# Side-chain replacements in a minibinder for 5-hydroxyisourate hydrolase

The target is 5-hydroxyisourate hydrolase from Thermothelomyces.

Target sequence: MTGPAEAKDRITCHVLDTTLGRPARNVRVKLELISTEVAPTTPPPHRVFESQTDDDGRVRAWLPYSSATSSGEVPVCTLEDVLGGIRGPSRWTLRFDSAAYFGGTDKTFYPEVDVTFTVREGERYHVPLLLAPYGYSTYRGS

Starting binder sequence: GHHNSDAEEIVARVAAVARLADYLLDQDEDEEDIIIAVRQMAAQMGLDDDFLEAFLRIIREYR

This is the structural model for those sequences.
């Protein structure tokens, strides 16, 4: 048991600006639970999480997403809480706001990049995104 | 201008790949992940295979 492992969520990503050869800072990212193979006994309190890449272009932890239509106090539920309530494989999508990063929808062919993948119980996932205005690629990292 | 603009663009692309590789090495990324990133970036930029293989050899020698 270590403190650093407890401070990092099981799903992380890393955005790299390939035109500049540098990390892509301040990229807004959402993480959405799409489906589960096994119906959960209790519906997850949040299906969407949000974050923003740091100065290293990384997202290490997530906050529940609150839309403008949400009001009042909602119980805070971490990504680990949601993952802990899921049995069997689940499907998740990362949504990268590339248009905002490049300064407008007219500055990139890809105003949003969505990456969908399967999450299995007990596994950690790292998803690098190699991002340019007219191309991107992704893979499962370590 | 038109003269040397292609050469300047290639140099800029090479520099970007070198910066990314150097950044990933400083981040202690796994060697296979660095190789994947460099290959994919070079493909995005249209860099030829000879340049790419020289870069990959350097990364592998870093261990």
């Amino acid at each position: 048991m270590t403190g650093p492992a407890e401070a990092k969520d099981r799903i992380t990503c890393h955005v790299l600006d390939t035109t500049l050869g540098r990390p892509a800072r301040n990229v807004r990212v959402k993480l959405e639970l799409i489906s589960t193979e096994v119906a959960p006994t209790t519906p997850p309190p949040h299906r969407v999480f949000e974050s923003q890449t740091d100065d290293d272009g990384r997202v290490r932890a997530w906050l529940p997403y609150s839309s403008a239509t949400s009001s009042g106090e909602v119980p805070v539920c971490t990504l680990e809480d949601v993952l802990g309530g899921i049995r069997g494989p689940s499907r998740w999508t990362l949504r990268f706001d590339s248009a905002a990063y490049f300064g407008g929808t007219d500055k990139t062919f890809y105003p949003e990049v969505d990456v969908t993948f399967t999450v299995r119980e007990g596994e950690r996932y790292h998803v690098p995104l190699l991002l340019a205005p007219y191309g991107y690629s992704t893979y499962r990292g370590s | 201008g038109h003269h040397n603009s292609d050469a300047e663009e290639i140099v800029a692309r090479v520099a970007a790949v070198a910066r990314l590789a150097d950044y990933l090495l400083d981040q202690d990324e796994d060697e296979e992940d660095i190789i994947i990133a460099v290959r994919q970036m070079a493909a995005q930029m249209g860099l030829d295979d000879d340049f790419l293989e020289a870069f990959l050899r350097i990364i592998r020698e870093y261990r």

All structures and effects of sequence changes described here are computed predictions, not measurements.

## 1. A37->Y

We begin on the binder's second helix, replacing A37, which rests against target L130, with tyrosine. The mutant is predicted to bind far worse, and the starting design remains the running best. The model cannot place this binder reliably, so there are no new contacts to inspect. Probably the ring does not fit the space a methyl group occupied.

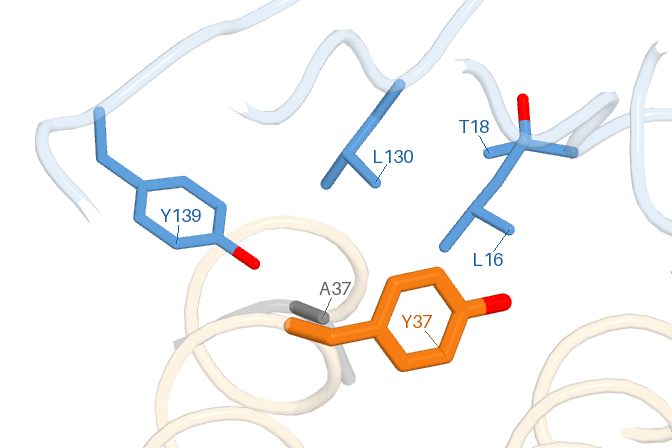
A37->Y with target L16, T18, L130 and Y139, showing the old side chain in gray, the new one in orange and target residues in blue. Each close-up shows one of several predicted models, with close polar atoms joined by dashes; the description keeps to bonds found in a majority of the models.

## 2. Q44->I

Further along helix 2, Q44 hydrogen-bonds to target T18, S137 and the backbone of L130. Isoleucine leaves computed binding about the same and is not kept. It lies against target L130, G135 and Y136, suggesting that nonpolar contact can make up for the lost hydrogen bonds.

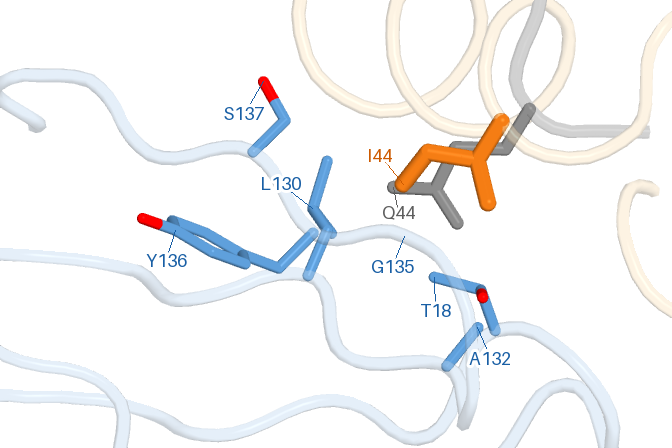
Q44->I among target T18, L130, G135, Y136 and S137.

## 3. Q40->F

Binder Q40, also on helix 2, touches target L130 and hydrogen-bonds to S137. Phenylalanine is predicted to be tolerated, without gain, so the running best stands. The ring meets target Y139 instead. Elsewhere, binder Y23 picks up packing against target D56, while binder D33 loses its bond to the backbone of target S142. These changes may roughly cancel.

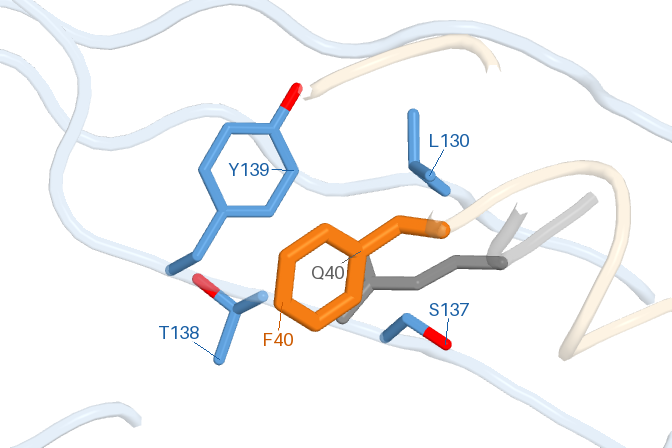
Q40->F beside target L130, S137, T138 and Y139.

## 4. Q44->M

Now methionine replaces binder Q44, again removing the hydrogen bonds to target T18, S137 and L130. The modelled interaction gets stronger, and this mutant becomes the running best. M44 nestles against target T18, L130, Y136 and S137. Binder M45 also reaches target T18, and binder Q40 bonds to the backbone of target T138. A long, flexible side chain seems to suit this site, keeping the T18 and S137 contacts that branched isoleucine gives up.

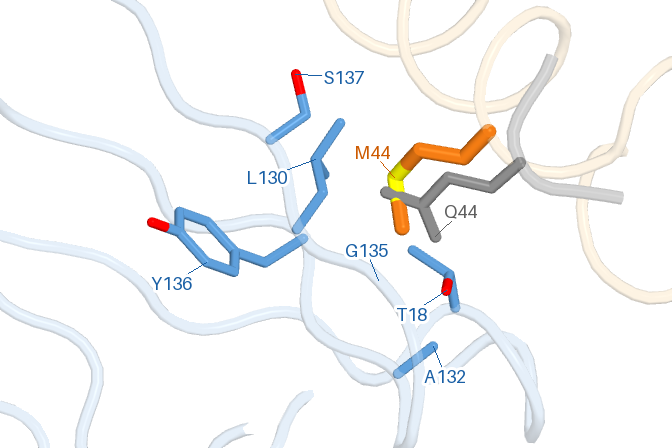
Q44->M among target T18, L130, Y136 and S137.

## 5. Y23->F

On helix 1, Y23 lies over target L16 and P23 and, in the running best, hydrogen-bonds to target D56. Removing its hydroxyl is predicted to be advantageous, and F23 is carried forward with M44. The ring keeps both nonpolar partners and packs against D56, as binder Q27 now does, although Q40 loses its bond to target T138. The hydroxyl's bonds may not have repaid the cost of taking it out of water.

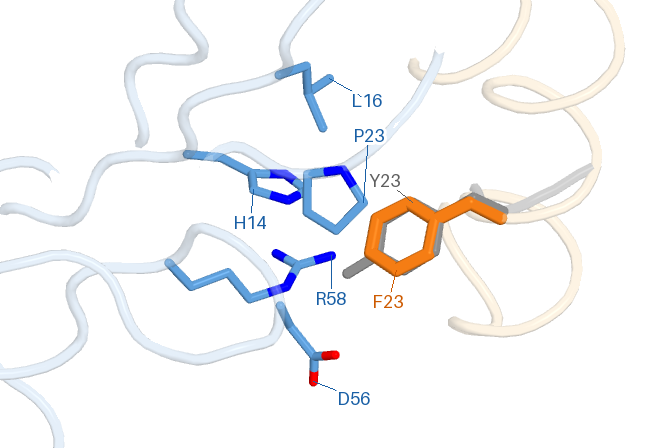
Y23->F near target H14, L16, P23, D56 and R58.

## 6. A7->P, Q40->L and D50->R

Of these binder residues, only Q40 steadily touches the target, at this point through L130 and Y139; A7 is on helix 1 and D50 on helix 3. Computed binding goes up, and all three replacements join the running best.

L40 spans target L130, S137 and Y139, while P7 and R50 make no lasting contact. Binder D33 gains target G141 and binder M41 gains L130, though a backbone hydrogen bond between binder L20 and target G21 disappears. Leucine's fit on a largely nonpolar patch is a plausible explanation, but its share cannot be separated from the others'.

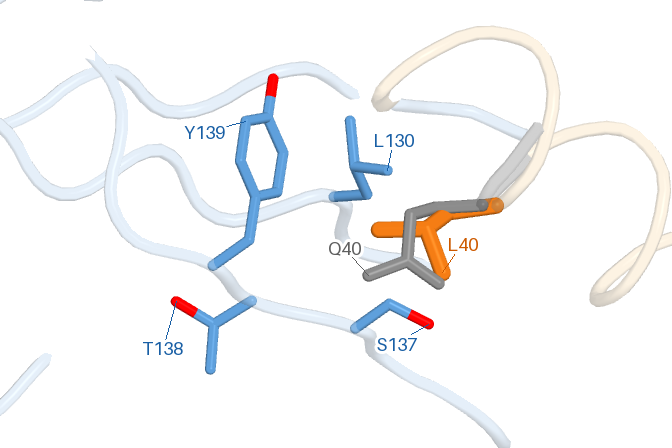
Q40->L beside target L130, S137, T138 and Y139.

## 7. I10->T, A16->I and R63->M

On helix 1, A16 only grazes the target stretch from T18 to G21. Binder I10 and the terminal R63 have no steady partners on the target. Predicted binding is essentially unchanged, and none of the replacements is kept. I16 still just brushes that stretch, and T10 and M63 stay out of contact, which probably explains the indifference.

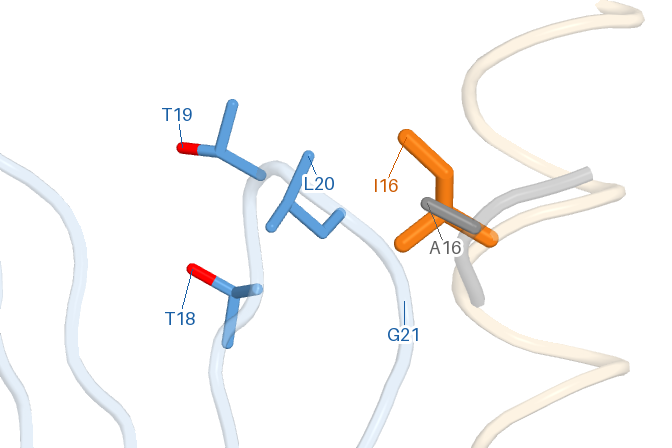
A16->I next to target T18, T19, L20 and G21.

## 8. F23->N, D33->L and L40->T

Binder F23 covers target L16, P23 and D56; D33, on helix 2, touches target G141 and hydrogen-bonds to S142; and L40 sits on target L130, S137 and Y139. With all three replaced, the design is much less likely to bind, by the model, and is dropped. No dependable arrangement of the complex emerges. Two nonpolar contacts turn polar and a hydrogen-bonding one turns greasy, so any of them could be responsible.

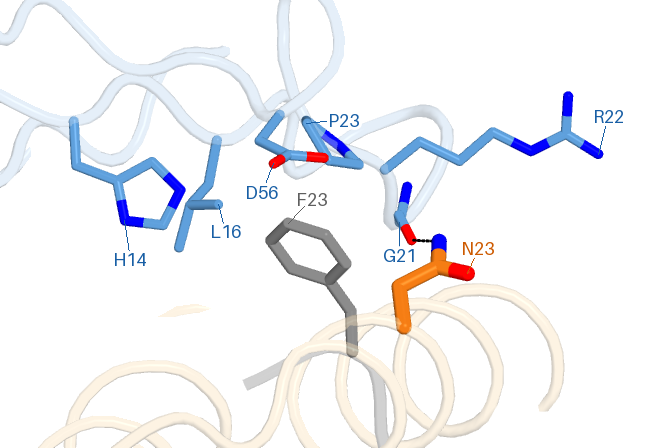
F23->N with target H14, L16, P23 and D56.

## 9. L20->Y, I36->V and M44->K

The binder's L20, on helix 1, tucks against target L16, T18, G21 and R22. On helix 2, I36 touches target Y139, and M44 occupies the site around target L130 and Y136. The combination is predicted to be severely damaging and is discarded, with the binder's placement left uncertain. Crowding by tyrosine or burial of lysine's charge would be reasonable causes, but neither is tested alone.

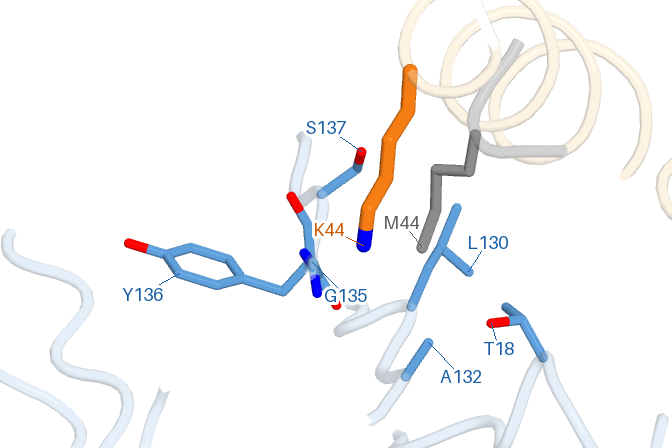
M44->K with target T18, L130, Y136 and S137.

## 10. A16->H, R19->S and M45->Y

These binder residues surround one target loop: A16 skims it, R19 touches target G21 and bonds to the backbone of target L20, and M45 leans on target T18. The modelled interaction gets weaker, so the running best is unchanged.

H16 hydrogen-bonds to the backbone of target T19, and Y45 bonds to T18. However, S19 retains only the G21 contact, and binder M44 comes off target L130. The new polar bonds apparently fail to cover those losses.

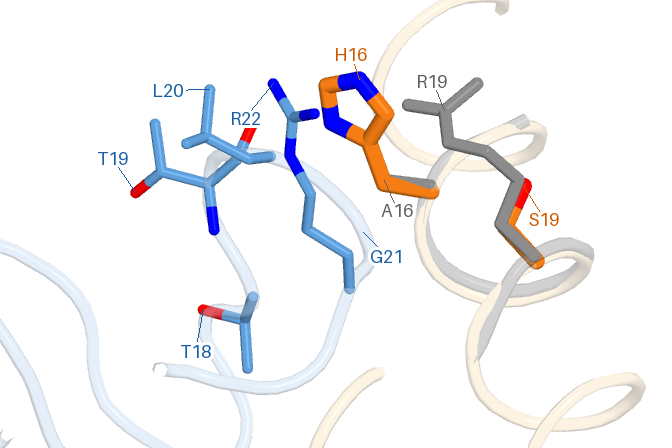
A16->H and R19->S along target T18, T19, L20, G21 and R22.

## 11. L24->V

Binder L24, on helix 1, reaches target L16. When it is shortened to valine, computed binding falls sharply, so leucine stays. V24 has no steady contact with the target. Leucine's reach probably completes the hydrophobic cluster around L16, and valine's lower helix propensity may add to the cost.

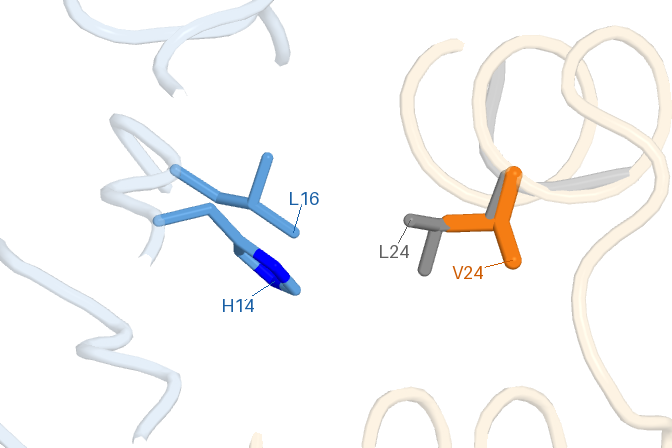
L24->V opposite target H14 and L16.

## 12. M41->A

On helix 2, M41 contacts target T18 and L130. Trimming it to alanine makes little predicted difference, and methionine is retained. A41 hardly reaches either partner, while binder M45 adds a contact with target T19. Neighbouring side chains may cover this area well enough without M41.

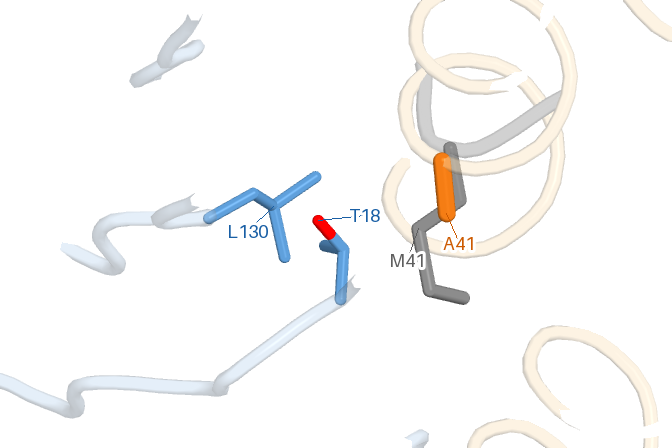
M41->A near target T18 and L130.

## 13. Q27->R, E29->D and D33->H

Binder Q27 on helix 1 and E29 in the following loop engage target R58, by a hydrogen bond and a salt bridge respectively. Binder D33 bonds to target S142. This mutant is predicted to bind much worse and is set aside.

R27 forms a salt bridge with target D56 but brings positive charge close to R58. The shorter D29 scarcely reaches R58, and H33 touches target G141 without bonding to S142. Repulsion and lost polar contacts likely outweigh the new bridge, in unknown proportions.

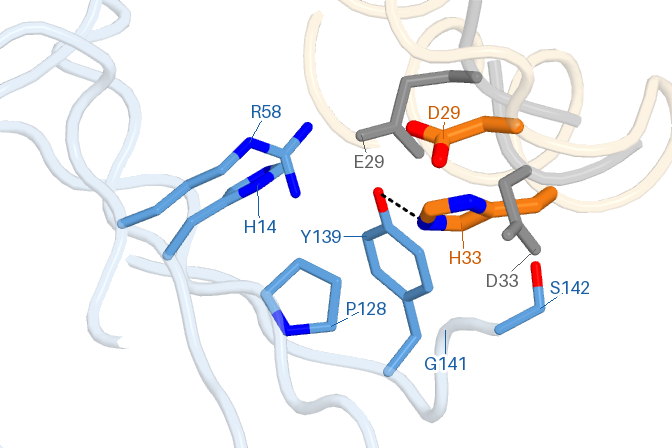
D33->H and E29->D with target R58, Y139, G141 and S142.

## 14. L20->F

Phenylalanine replaces binder L20 in its seat against target L16, T18, G21 and R22. The modelled interaction becomes far weaker, and leucine is kept. The ring holds L16 and G21 and extends to target L130, but binder L24, M41 and M45 lose their contacts with target L16, L130 and T18, respectively. The extra bulk seems to prop neighbouring side chains off the surface.

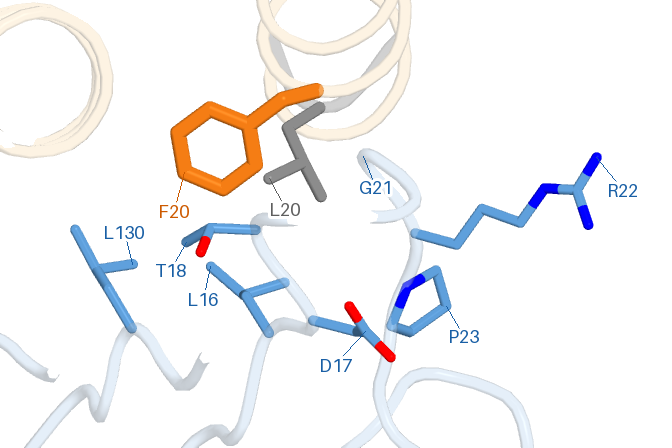
Binder L20->F among target L16, T18, G21, R22 and L130.

## 15. I36->T

Binder I36, whose partner is target Y139, becomes the smaller, more polar threonine. The replacement is predicted to be tolerated but brings no advantage and is not adopted. T36 still meets Y139, although binder M41 slips off target L130. A smaller branched side chain appears sufficient here.

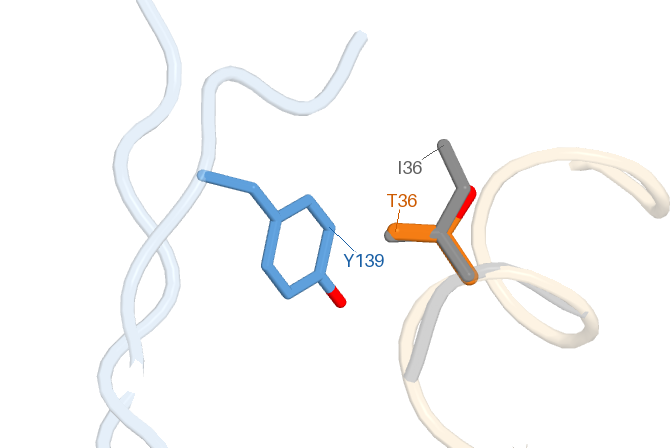
I36->T beside target Y139.

## 16. A16->P, F23->W and D33->E

Binder A16 lightly touches the target loop around T19, F23 covers target L16, P23 and D56, and D33 holds target G141 and S142. Computed binding goes down steeply, leaving the running best in place.

W23 and E33 keep their predecessors' partners and P16 meets target T19, while binder Q27 loses its hydrogen bond to target R58. The contacts hardly explain so large a drop. Proline may distort the middle of helix 1, though the two larger side chains could also contribute.

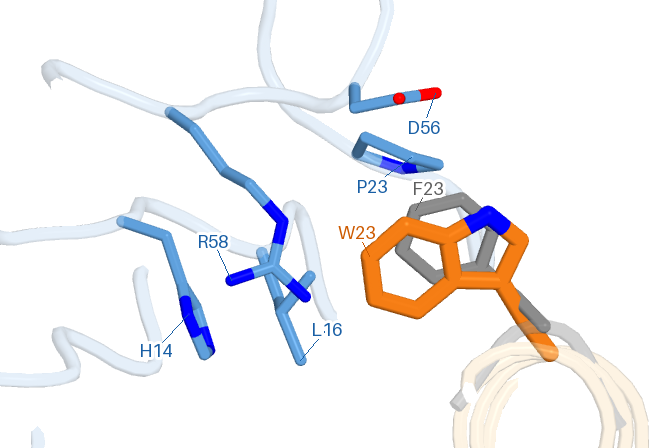
F23->W near target H14, L16, P23, D56 and R58.

## The final design and what the target wants

The overall best is mutant 6, which carries A7->P, Y23->F, Q40->L, Q44->M and D50->R and is predicted to bind far better than the starting design, with a confidently modelled interface.

Final binder sequence: GHHNSDPEEIVARVAAVARLADFLLDQDEDEEDIIIAVRLMAAMMGLDDRFLEAFLRIIREYR

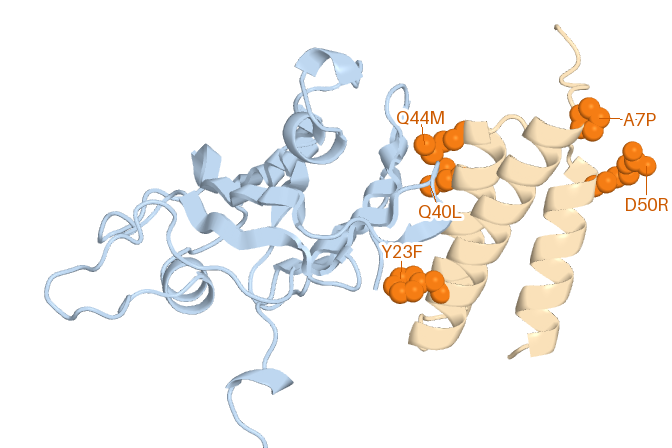
The final complex, with the target in pale blue, the binder in pale orange and side chains that differ from the start as orange spheres.

The predictions favor a closely fitted nonpolar core. On binder helix 1, L20, F23 and L24 gather around target L16, with phenylalanine preferred over tyrosine at 23 and leucine's size and shape favored at 20 and 24. On helix 2, flexible M44 suits the site formed by target T18, L130, Y136 and S137. Binder L40 fits beside it, though its support comes only from a combined mutant. Positions 36 and 41 accept smaller residues.

Around that core, the predictions favor keeping binder R19 on the backbone of target L20, Q27 and E29 on target R58, and D33 on target S142, although these were only changed in groups. They argue most directly against aromatic bulk at binder positions 20 and 37 and against shortening L24. More tentatively, they disfavor positive charge at 27 or 44, small polar residues at 23 and 40, and proline in the middle of helix 1.